Nanobody variants against a Fido domain-containing protein

The target is a Fido domain-containing protein from Pseudomonadota: MARFLSVEAALFIHREQIEAHGGSHGLRDQNGLESALGAAEQTFAYTDNLHEAAAQYLVSLSRNHPFLDGNKRIAAACMLVFLDLNGIEPTFGPVELFEWTMEAAIGAVKREQLAERLRRHSRKRPKTRR

The starting nanobody, numbered sequentially along its chain, is: QWQLVESGGGLVQAGGSLRLSCTASGFTGIWDQMGWYRQTAGNEREWVAFITSGPRPNYADSVKGRFTISRDNAKNTVYLQMNSLKPEDTAVYYCAAISFDAWYLSWGQGTPVTVSS

Folding the sequences together gives this model.
């Protein structure tokens, strides 16, 4: 059963990023935030694919600019949290994450291409039996 | 403008230890993440360990339990303590630092590590 980020979780992640890195706290566009989070749920509903949903978080948050500052960092962080909640461990490193986030933010990669990269550079965490 | 300088590489016997350092100079912002990749001849660079500003370490499976990454923000320096070294750890180790706000990725020049059997 897929687990998605709530508005409250995204706000918490954003606050931690601003406190760690500086910038202005604050939500510039609440509708833009809700739309970005909802887009990932819709993508999963259409595709039944966790990597497509993860890629949707990165694309939507990096482009919708819902916060005053830190939108690219938040997009990357939310995508990683979503993967972790759903038992998917990245095998890609921070440099790959940085480069893919920048491509997503400027429209240089389609969501589907990004999802395939995520699939190829991740693995499922072993399930615990009964 | 800003530079990453690695130090601490060298020759060591299997089972031994080394401590790598990476100092960021000329950068006035806060790095989102700093850490290490490594590269053997004829292969792509592979991720080793990174640490966030907050500070949360992350490790590749091949080094987990043997390597420890830490940072000293006052010195803009990240350390990699490498214990229980194996010949497979032989590589050139590259420091990297990432800033999302500055849209910036920087690499060091590399420091070679050789682990003899």
């Amino acid at each position: 059963m897929a687990r998605f980020l709530s508005v409250e979780a995204a706000l918490f992640i954003h606050r931690e990023q601003i406190e760690a890195h500086g910038g202005s706290h604050g939500l510039r566009d609440q509708n833009g935030l809700e739309s970005a989070l909802g887009a990932a749920e819709q993508t999963f509903a259409y595709t039944d694919n966790l990597h497509e949903a993860a890629a949707q978080y990165l694309v939507s948050l990096s482009r919708n600019h819902p916060f005053l500052d830190g939108n690219k960092r938040i997009a990357a962080a939310c995508m990683l949290v979503f993967l972790d909640l759903n038992g998917i461990e990245p095998t890609f490193g921070p440099v790959e994450l940085f480069e893919w986030t920048m491509e997503a933010a400027i429209g240089a990669v389609k969501r589907e291409q990004l999802a395939e990269r995520l699939r190829r550079h991740s693995r499922k965490r072993p399930k615990t039996r009964r | 403008q800003w530079q990453l300088v690695e130090s601490g590489g060298g020759l060591v016997q299997a089972g031994g230890s080394l401590r790598l350092s990476c100092t960021a100079s000329g950068f006035t912002g806060i790095w989102d993440q700093m850490g290490w990749y490594r590269q053997t001849a004829g292969n792509e660079r592979e991720w080793v360990a990174f640490i966030t500003s907050g500070p949360r370490p992350n490790y590749a499976d091949s080094v987990k339990g043997r390597f420890t990454i830490s940072r000293d923000n006052a010195k803009n320096t990240v350390y990699l303590q490498m214990n229980s070294l194996k010949p497979e750890d032989t590589a050139v180790y590259y420091c990297a630092a990432i800033s999302f706000d500055a849209w910036y990725l920087s690499w060091g020049q590399g420091t070679p590590v050789t682990v003899s059997s």

All structures here are computer models, and every effect on binding is predicted by scoring them rather than measured.

1. What does phenylalanine in place of Trp31, in the binder's CDR1, do to the starting design? Predicted binding is essentially unchanged, and the starting design remains the baseline. The tryptophan only grazes target His21, and the smaller phenylalanine has no consistent contact with the target, so there is probably little at stake in this exchange of rings.

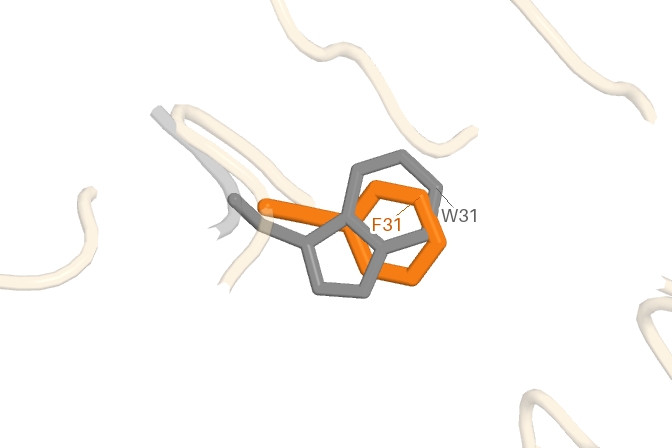
Phenylalanine in place of binder Trp31, with the old side chain gray and the new one orange; target residues, blue in close-ups, are too distant to appear here. Throughout, dashed lines are the polar contacts of just the one model drawn; the discussion ignores those that don't recur across predictions.

2. How does the binder fare with tyrosine in place of Phe100, in CDR3? This variant ranks higher and becomes the baseline. Both rings lie against target Lys72, Arg73, Phe98, Thr101 and Met102, and only phenylalanine also touches Ala76. The added hydroxyl may suit a site that mixes polar and nonpolar groups, but no new hydrogen bond appears, and the contacts do not explain the gain.

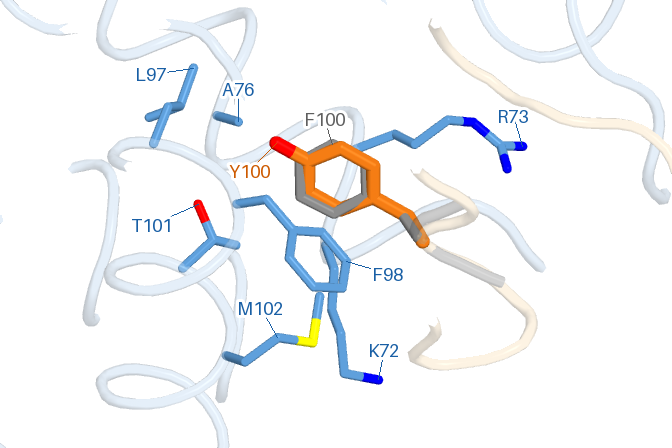
Tyrosine in place of binder Phe100, among target residues including Lys72, Arg73, Ala76, Phe98 and Met102.

3. What comes of tyrosine in place of Gln33 in CDR1, together with arginine in place of Tyr104 in CDR3? Computed binding goes up, and both mutations join the baseline. Gln33 only brushes target Pro94, whereas Tyr33 rests against it; position 104 stays at the fringe of target Phe98 with either residue. Binder Trp47 trades its contact with Pro94 for a hydrogen bond to the backbone of target Thr91, and binder Ser53 loses one to the backbone of target Ala20. Aromatic rings often pair well with proline, which makes Tyr33 a plausible contributor, but neither mutation is tested alone.

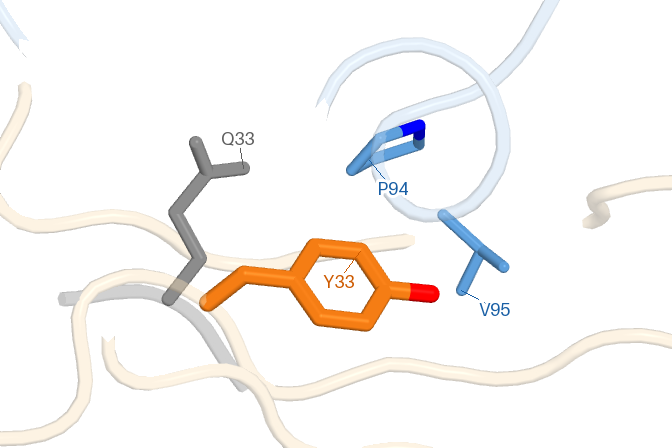
Tyrosine in place of binder Gln33, beside target Pro94 and Val95.

4. What happens with proline in place of Asp32 in CDR1 and lysine in place of Ser99 in CDR3? Predicted binding is reduced, so the baseline stands. Asp32 forms a hydrogen bond with target His21 and a salt bridge with target Arg73, while Ser99 skims target Phe98. Neither replacement keeps a stable contact. The binder also shifts, its Tyr33 leaving target Pro94 for Leu80 and Leu97. The lost salt bridge is a likely cost, although proline's backbone constraint or the lysine could also matter.

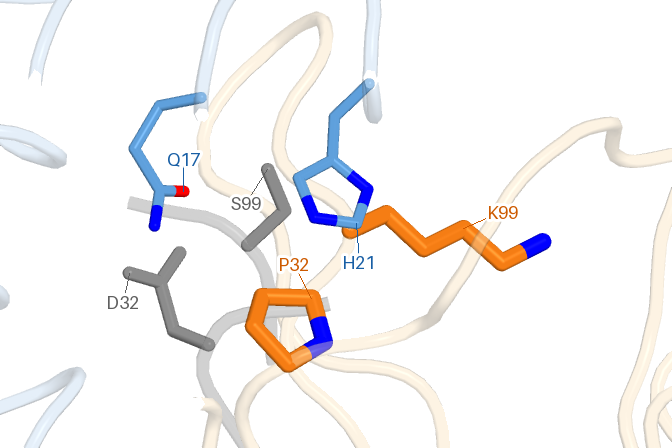
Proline in place of binder Asp32 and lysine in place of Ser99, with target Gln17 and His21 and the old binder overlaid on the new pose.

5. Where does a variant rank with phenylalanine in place of Ile98 and glutamine in place of Asp101, both in CDR3? It ranks lower than the baseline and is set aside. The new ring meets the same target residues as the isoleucine: Pro94, Val95 and Phe98. Neutral glutamine, however, reduces the aspartate's salt bridge with target Arg73 to a glancing contact. That lost charge pair may explain the decline, but a poorer fit of the bulkier ring cannot be excluded.

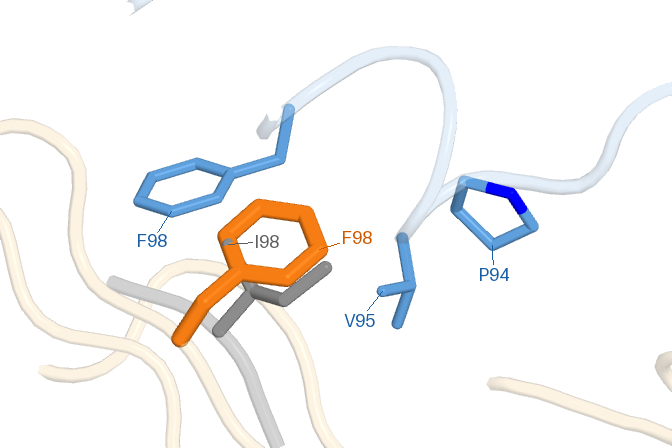
Phenylalanine in place of binder Ile98, with target Pro94, Val95 and Phe98.

6. What is the effect of threonine in place of the binder's Asp32 and tryptophan in place of its Asp101? Computed binding goes down sharply, and neither mutation is kept. In the baseline, both aspartates pair with target Arg73. Thr32 finds no lasting partner, Trp101 lies against target His21, and the binder moves, separating its Ile98 from target Val95. Taking both negative charges away from the arginine probably removes an anchor for CDR1 and CDR3.

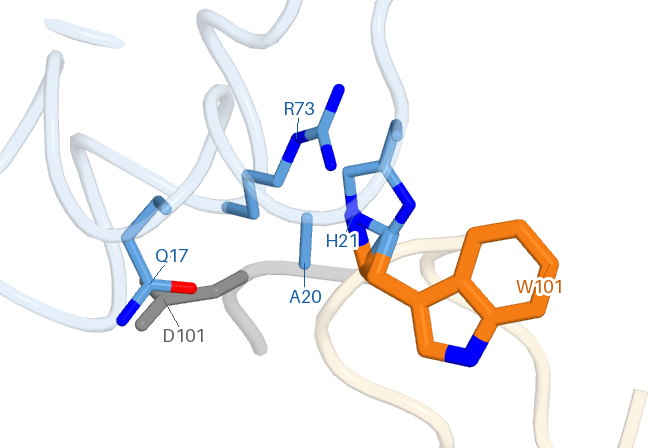
Tryptophan in place of binder Asp101, with target Gln17, Ala20, His21 and Arg73 and the old binder overlaid on the new pose.

7. How about glutamine in place of Ser53 in CDR2, with tyrosine in place of Asp101 in CDR3? The pair is inferior by the score, leaving the baseline as it is. Gln53 gives up the serine's contact with target His21, and Tyr101 sits against target Gly22 instead of pairing with Arg73. Binder Asp32 loses its own salt bridge to that arginine, and binder Tyr100 parts from target Lys72 and Thr101. Disruption around Arg73 again seems likely to matter, though each mutation's share is unknown.

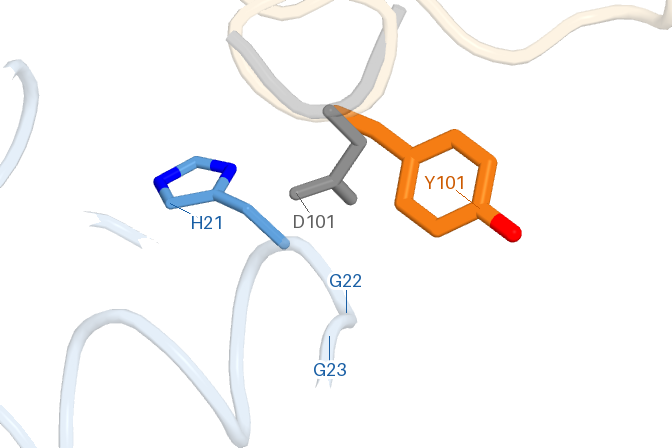
Tyrosine in place of binder Asp101, with target His21, Gly22 and Gly23 and the old binder overlaid on the new pose.

8. What does phenylalanine in place of Leu105 do in CDR3? It reduces predicted binding, and the baseline keeps leucine. Either side chain touches target Val95, Phe98 and Glu99, so the contacts offer no explanation. A broad, rigid ring may simply fit this helical surface less well than a branched aliphatic chain.

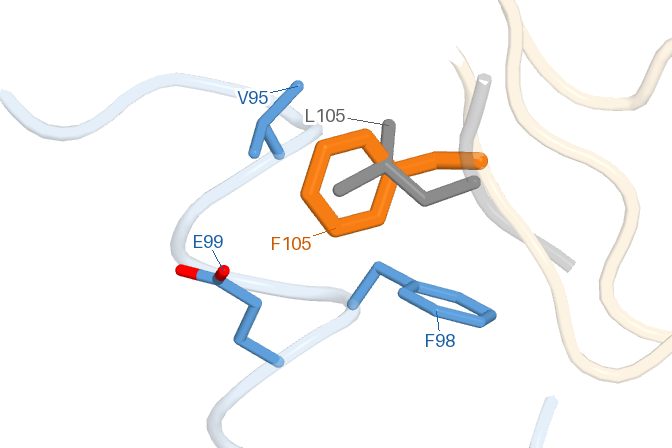
Phenylalanine in place of binder Leu105, with target Val95, Phe98 and Glu99.

9. What follows from leucine in place of the binder's Tyr33 and isoleucine in place of its Tyr100? The variant ranks far lower and is not carried forward. In the baseline, Tyr33 covers target Pro94, and Tyr100 spans target Lys72, Arg73, Phe98, Thr101 and Met102. The mutated binder cannot be placed reliably on the target, so its contacts are unknown. Hydrophobicity alone may be unable to replace the flat ring at one or both positions.

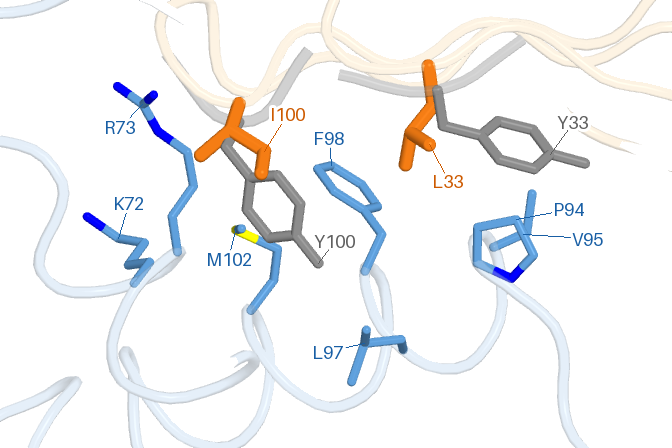
Isoleucine in place of binder Tyr100 and leucine in place of Tyr33, with target residues including Lys72, Arg73, Pro94 and Phe98.

10. How does glutamate in place of Trp103, in CDR3, compare with the baseline? Predicted binding is improved, making this variant the new baseline. Tryptophan leans on target Lys72, Met102 and Ile106. Glutamate lets go of Ile106 but keeps the others and forms a salt bridge with Lys72. Binder Ile30 and Asp32 also settle against target His21. A complementary charge beside the lysine appears to be worth more here than the tryptophan's large nonpolar surface.

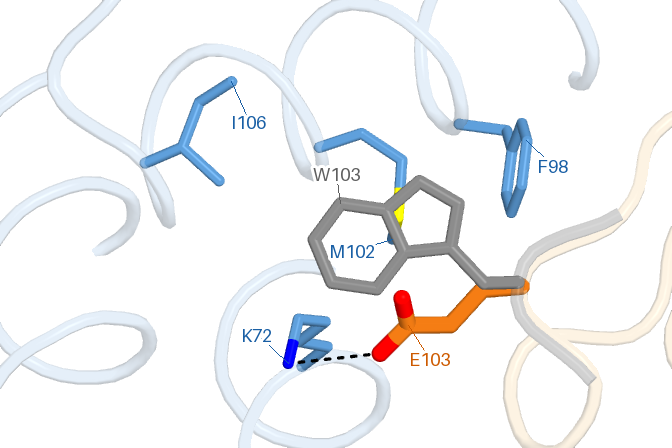
Glutamate in place of binder Trp103, with target Lys72, Phe98, Met102 and Ile106.

11. What if CDR3 carries serine in place of Ile98? Computed binding goes down steeply, so isoleucine stays. It reaches across target Pro94, Val95 and Phe98, whereas serine touches only Phe98. Binder Asp32 and Glu103 also lose their close packing with target His21 and Lys72, respectively. A small polar side chain probably leaves this hydrophobic patch poorly covered.

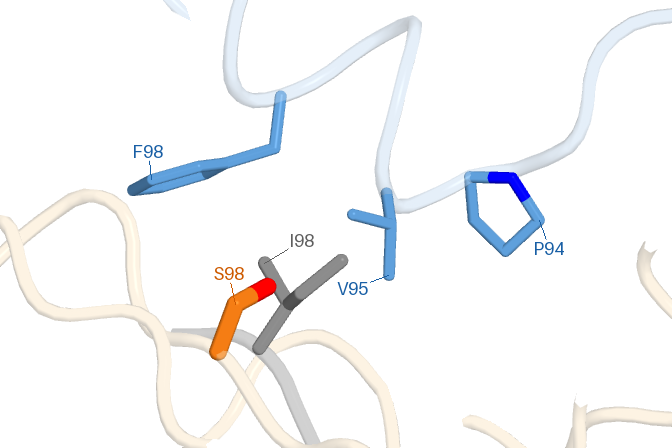
Serine in place of binder Ile98, with target Pro94, Val95 and Phe98.

12. How does the binder respond to serine in place of Asp32? The variant is far inferior by the score, and the baseline holds. Aspartate lies against target His21 and forms a salt bridge with Arg73, while the shorter, neutral serine hardly reaches either. With no accompanying mutation, this result points to Asp32 itself as important, though it does not separate charge from reach.

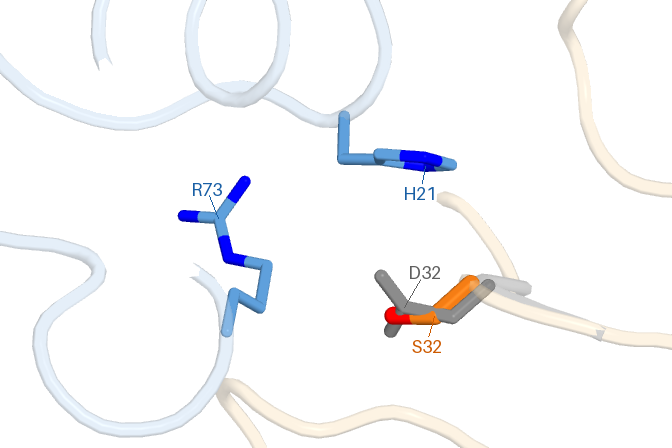
Serine in place of binder Asp32, with target His21 and Arg73.

13. And what of isoleucine in place of the same Asp32? Predicted binding is greatly reduced, and aspartate is retained. Isoleucine does fit against target His21 and Arg73, but it cannot form a salt bridge. Elsewhere, binder Tyr33 comes away from target Pro94, and binder Trp47 loses its hydrogen bond to target Thr91. Taken with the serine variant, this suggests that the position needs a negative charge and that filling the space is insufficient.

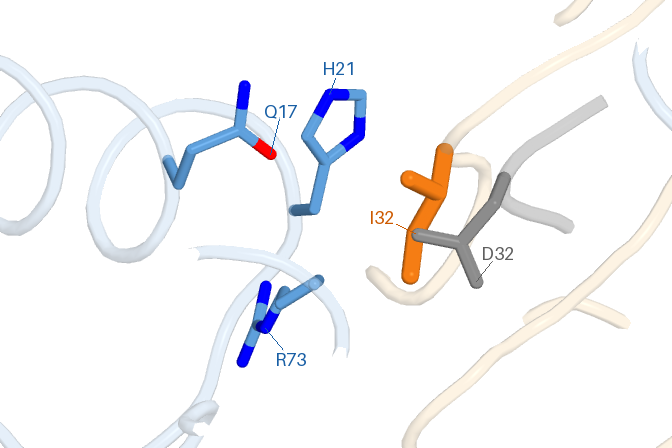
Isoleucine in place of binder Asp32, with target Gln17, His21 and Arg73.

14. Where does threonine in place of Tyr100 leave the binder? It ranks much lower, so the baseline keeps tyrosine. Threonine still touches target Arg73, but the ring's contacts with target Lys72, Phe98, Thr101 and Met102 disappear. Threonine has a hydroxyl too, while the earlier phenylalanine makes those contacts without one, so the ring's size and shape probably provide most of the fit.

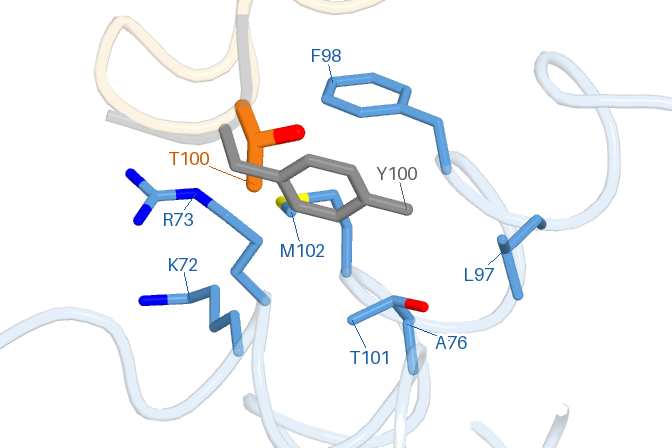
Threonine in place of binder Tyr100, among target residues including Lys72, Arg73, Phe98, Thr101 and Met102.

15. What results from asparagine in place of the binder's Leu105? Computed binding goes down, and the mutation is dropped. Leucine lies along target Val95, Phe98 and Glu99. Asparagine stays against Phe98 and hydrogen-bonds to Glu99 but loses Val95, and binder Glu103 no longer sits snugly against target Lys72. The new hydrogen bond, which must compete with water, apparently fails to repay the lost nonpolar contact.

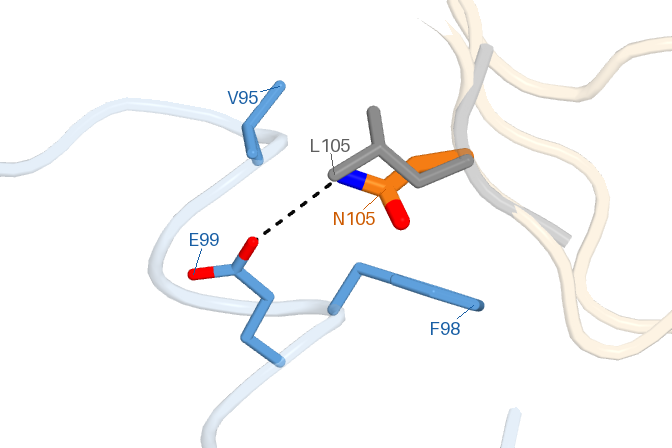
Asparagine in place of binder Leu105, with target Val95, Phe98 and Glu99.

16. What does aspartate in place of Tyr33 do in CDR1? This variant ranks far lower than the baseline and is not kept. Aspartate still meets target Pro94, but packing is lost between binder Ile30, Glu103 and Leu105 and target His21, Lys72 and Glu99, respectively. A new salt bridge from binder Lys64 to target Glu89 does not compensate. A charge against the nonpolar proline is probably costly and may unsettle the wider interface.

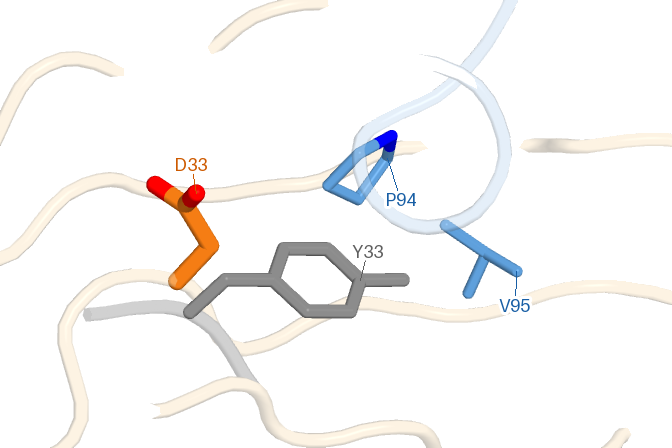
Aspartate in place of binder Tyr33, beside target Pro94 and Val95.

The best design overall is variant 10, which carries Tyr33, Tyr100, Glu103 and Arg104, ranks far higher than the start and has a confidently predicted interface: QWQLVESGGGLVQAGGSLRLSCTASGFTGIWDYMGWYRQTAGNEREWVAFITSGPRPNYADSVKGRFTISRDNAKNTVYLQMNSLKPEDTAVYYCAAISYDAERLSWGQGTPVTVSS

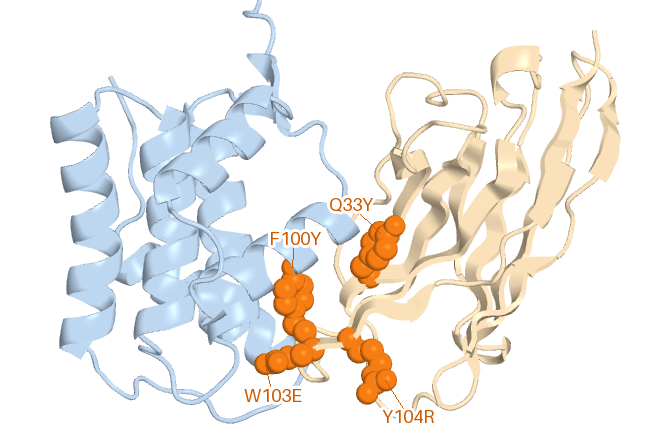
The whole final complex, with the target pale blue, the binder pale orange and the side chains that differ from the start as orange spheres.

Against this target, the predictions favor a binder that combines acidic side chains with well-fitted nonpolar ones. Target Arg73 is met by binder Asp32 and Asp101, and target Lys72 by binder Glu103. Single mutations support the acids at 32 and 103, while the case for Asp101 rests on paired mutations. Along the target helix running from Pro94 to Met102, the favored binder residues are tyrosine at 33 and 100, isoleucine at 98 and leucine at 105.

The binder's Tyr37, Trp47, Phe50, Asp61 and Trp107 also contact the target in the model, but no variant tests them. Binder position 31 accepts either aromatic residue tried, and Arg104 has no demonstrated benefit of its own. The predictions disfavor removing the acids that face target Arg73, putting small polar residues at binder positions 98 or 100, placing aspartate against target Pro94, and exchanging binder Leu105 for phenylalanine or asparagine.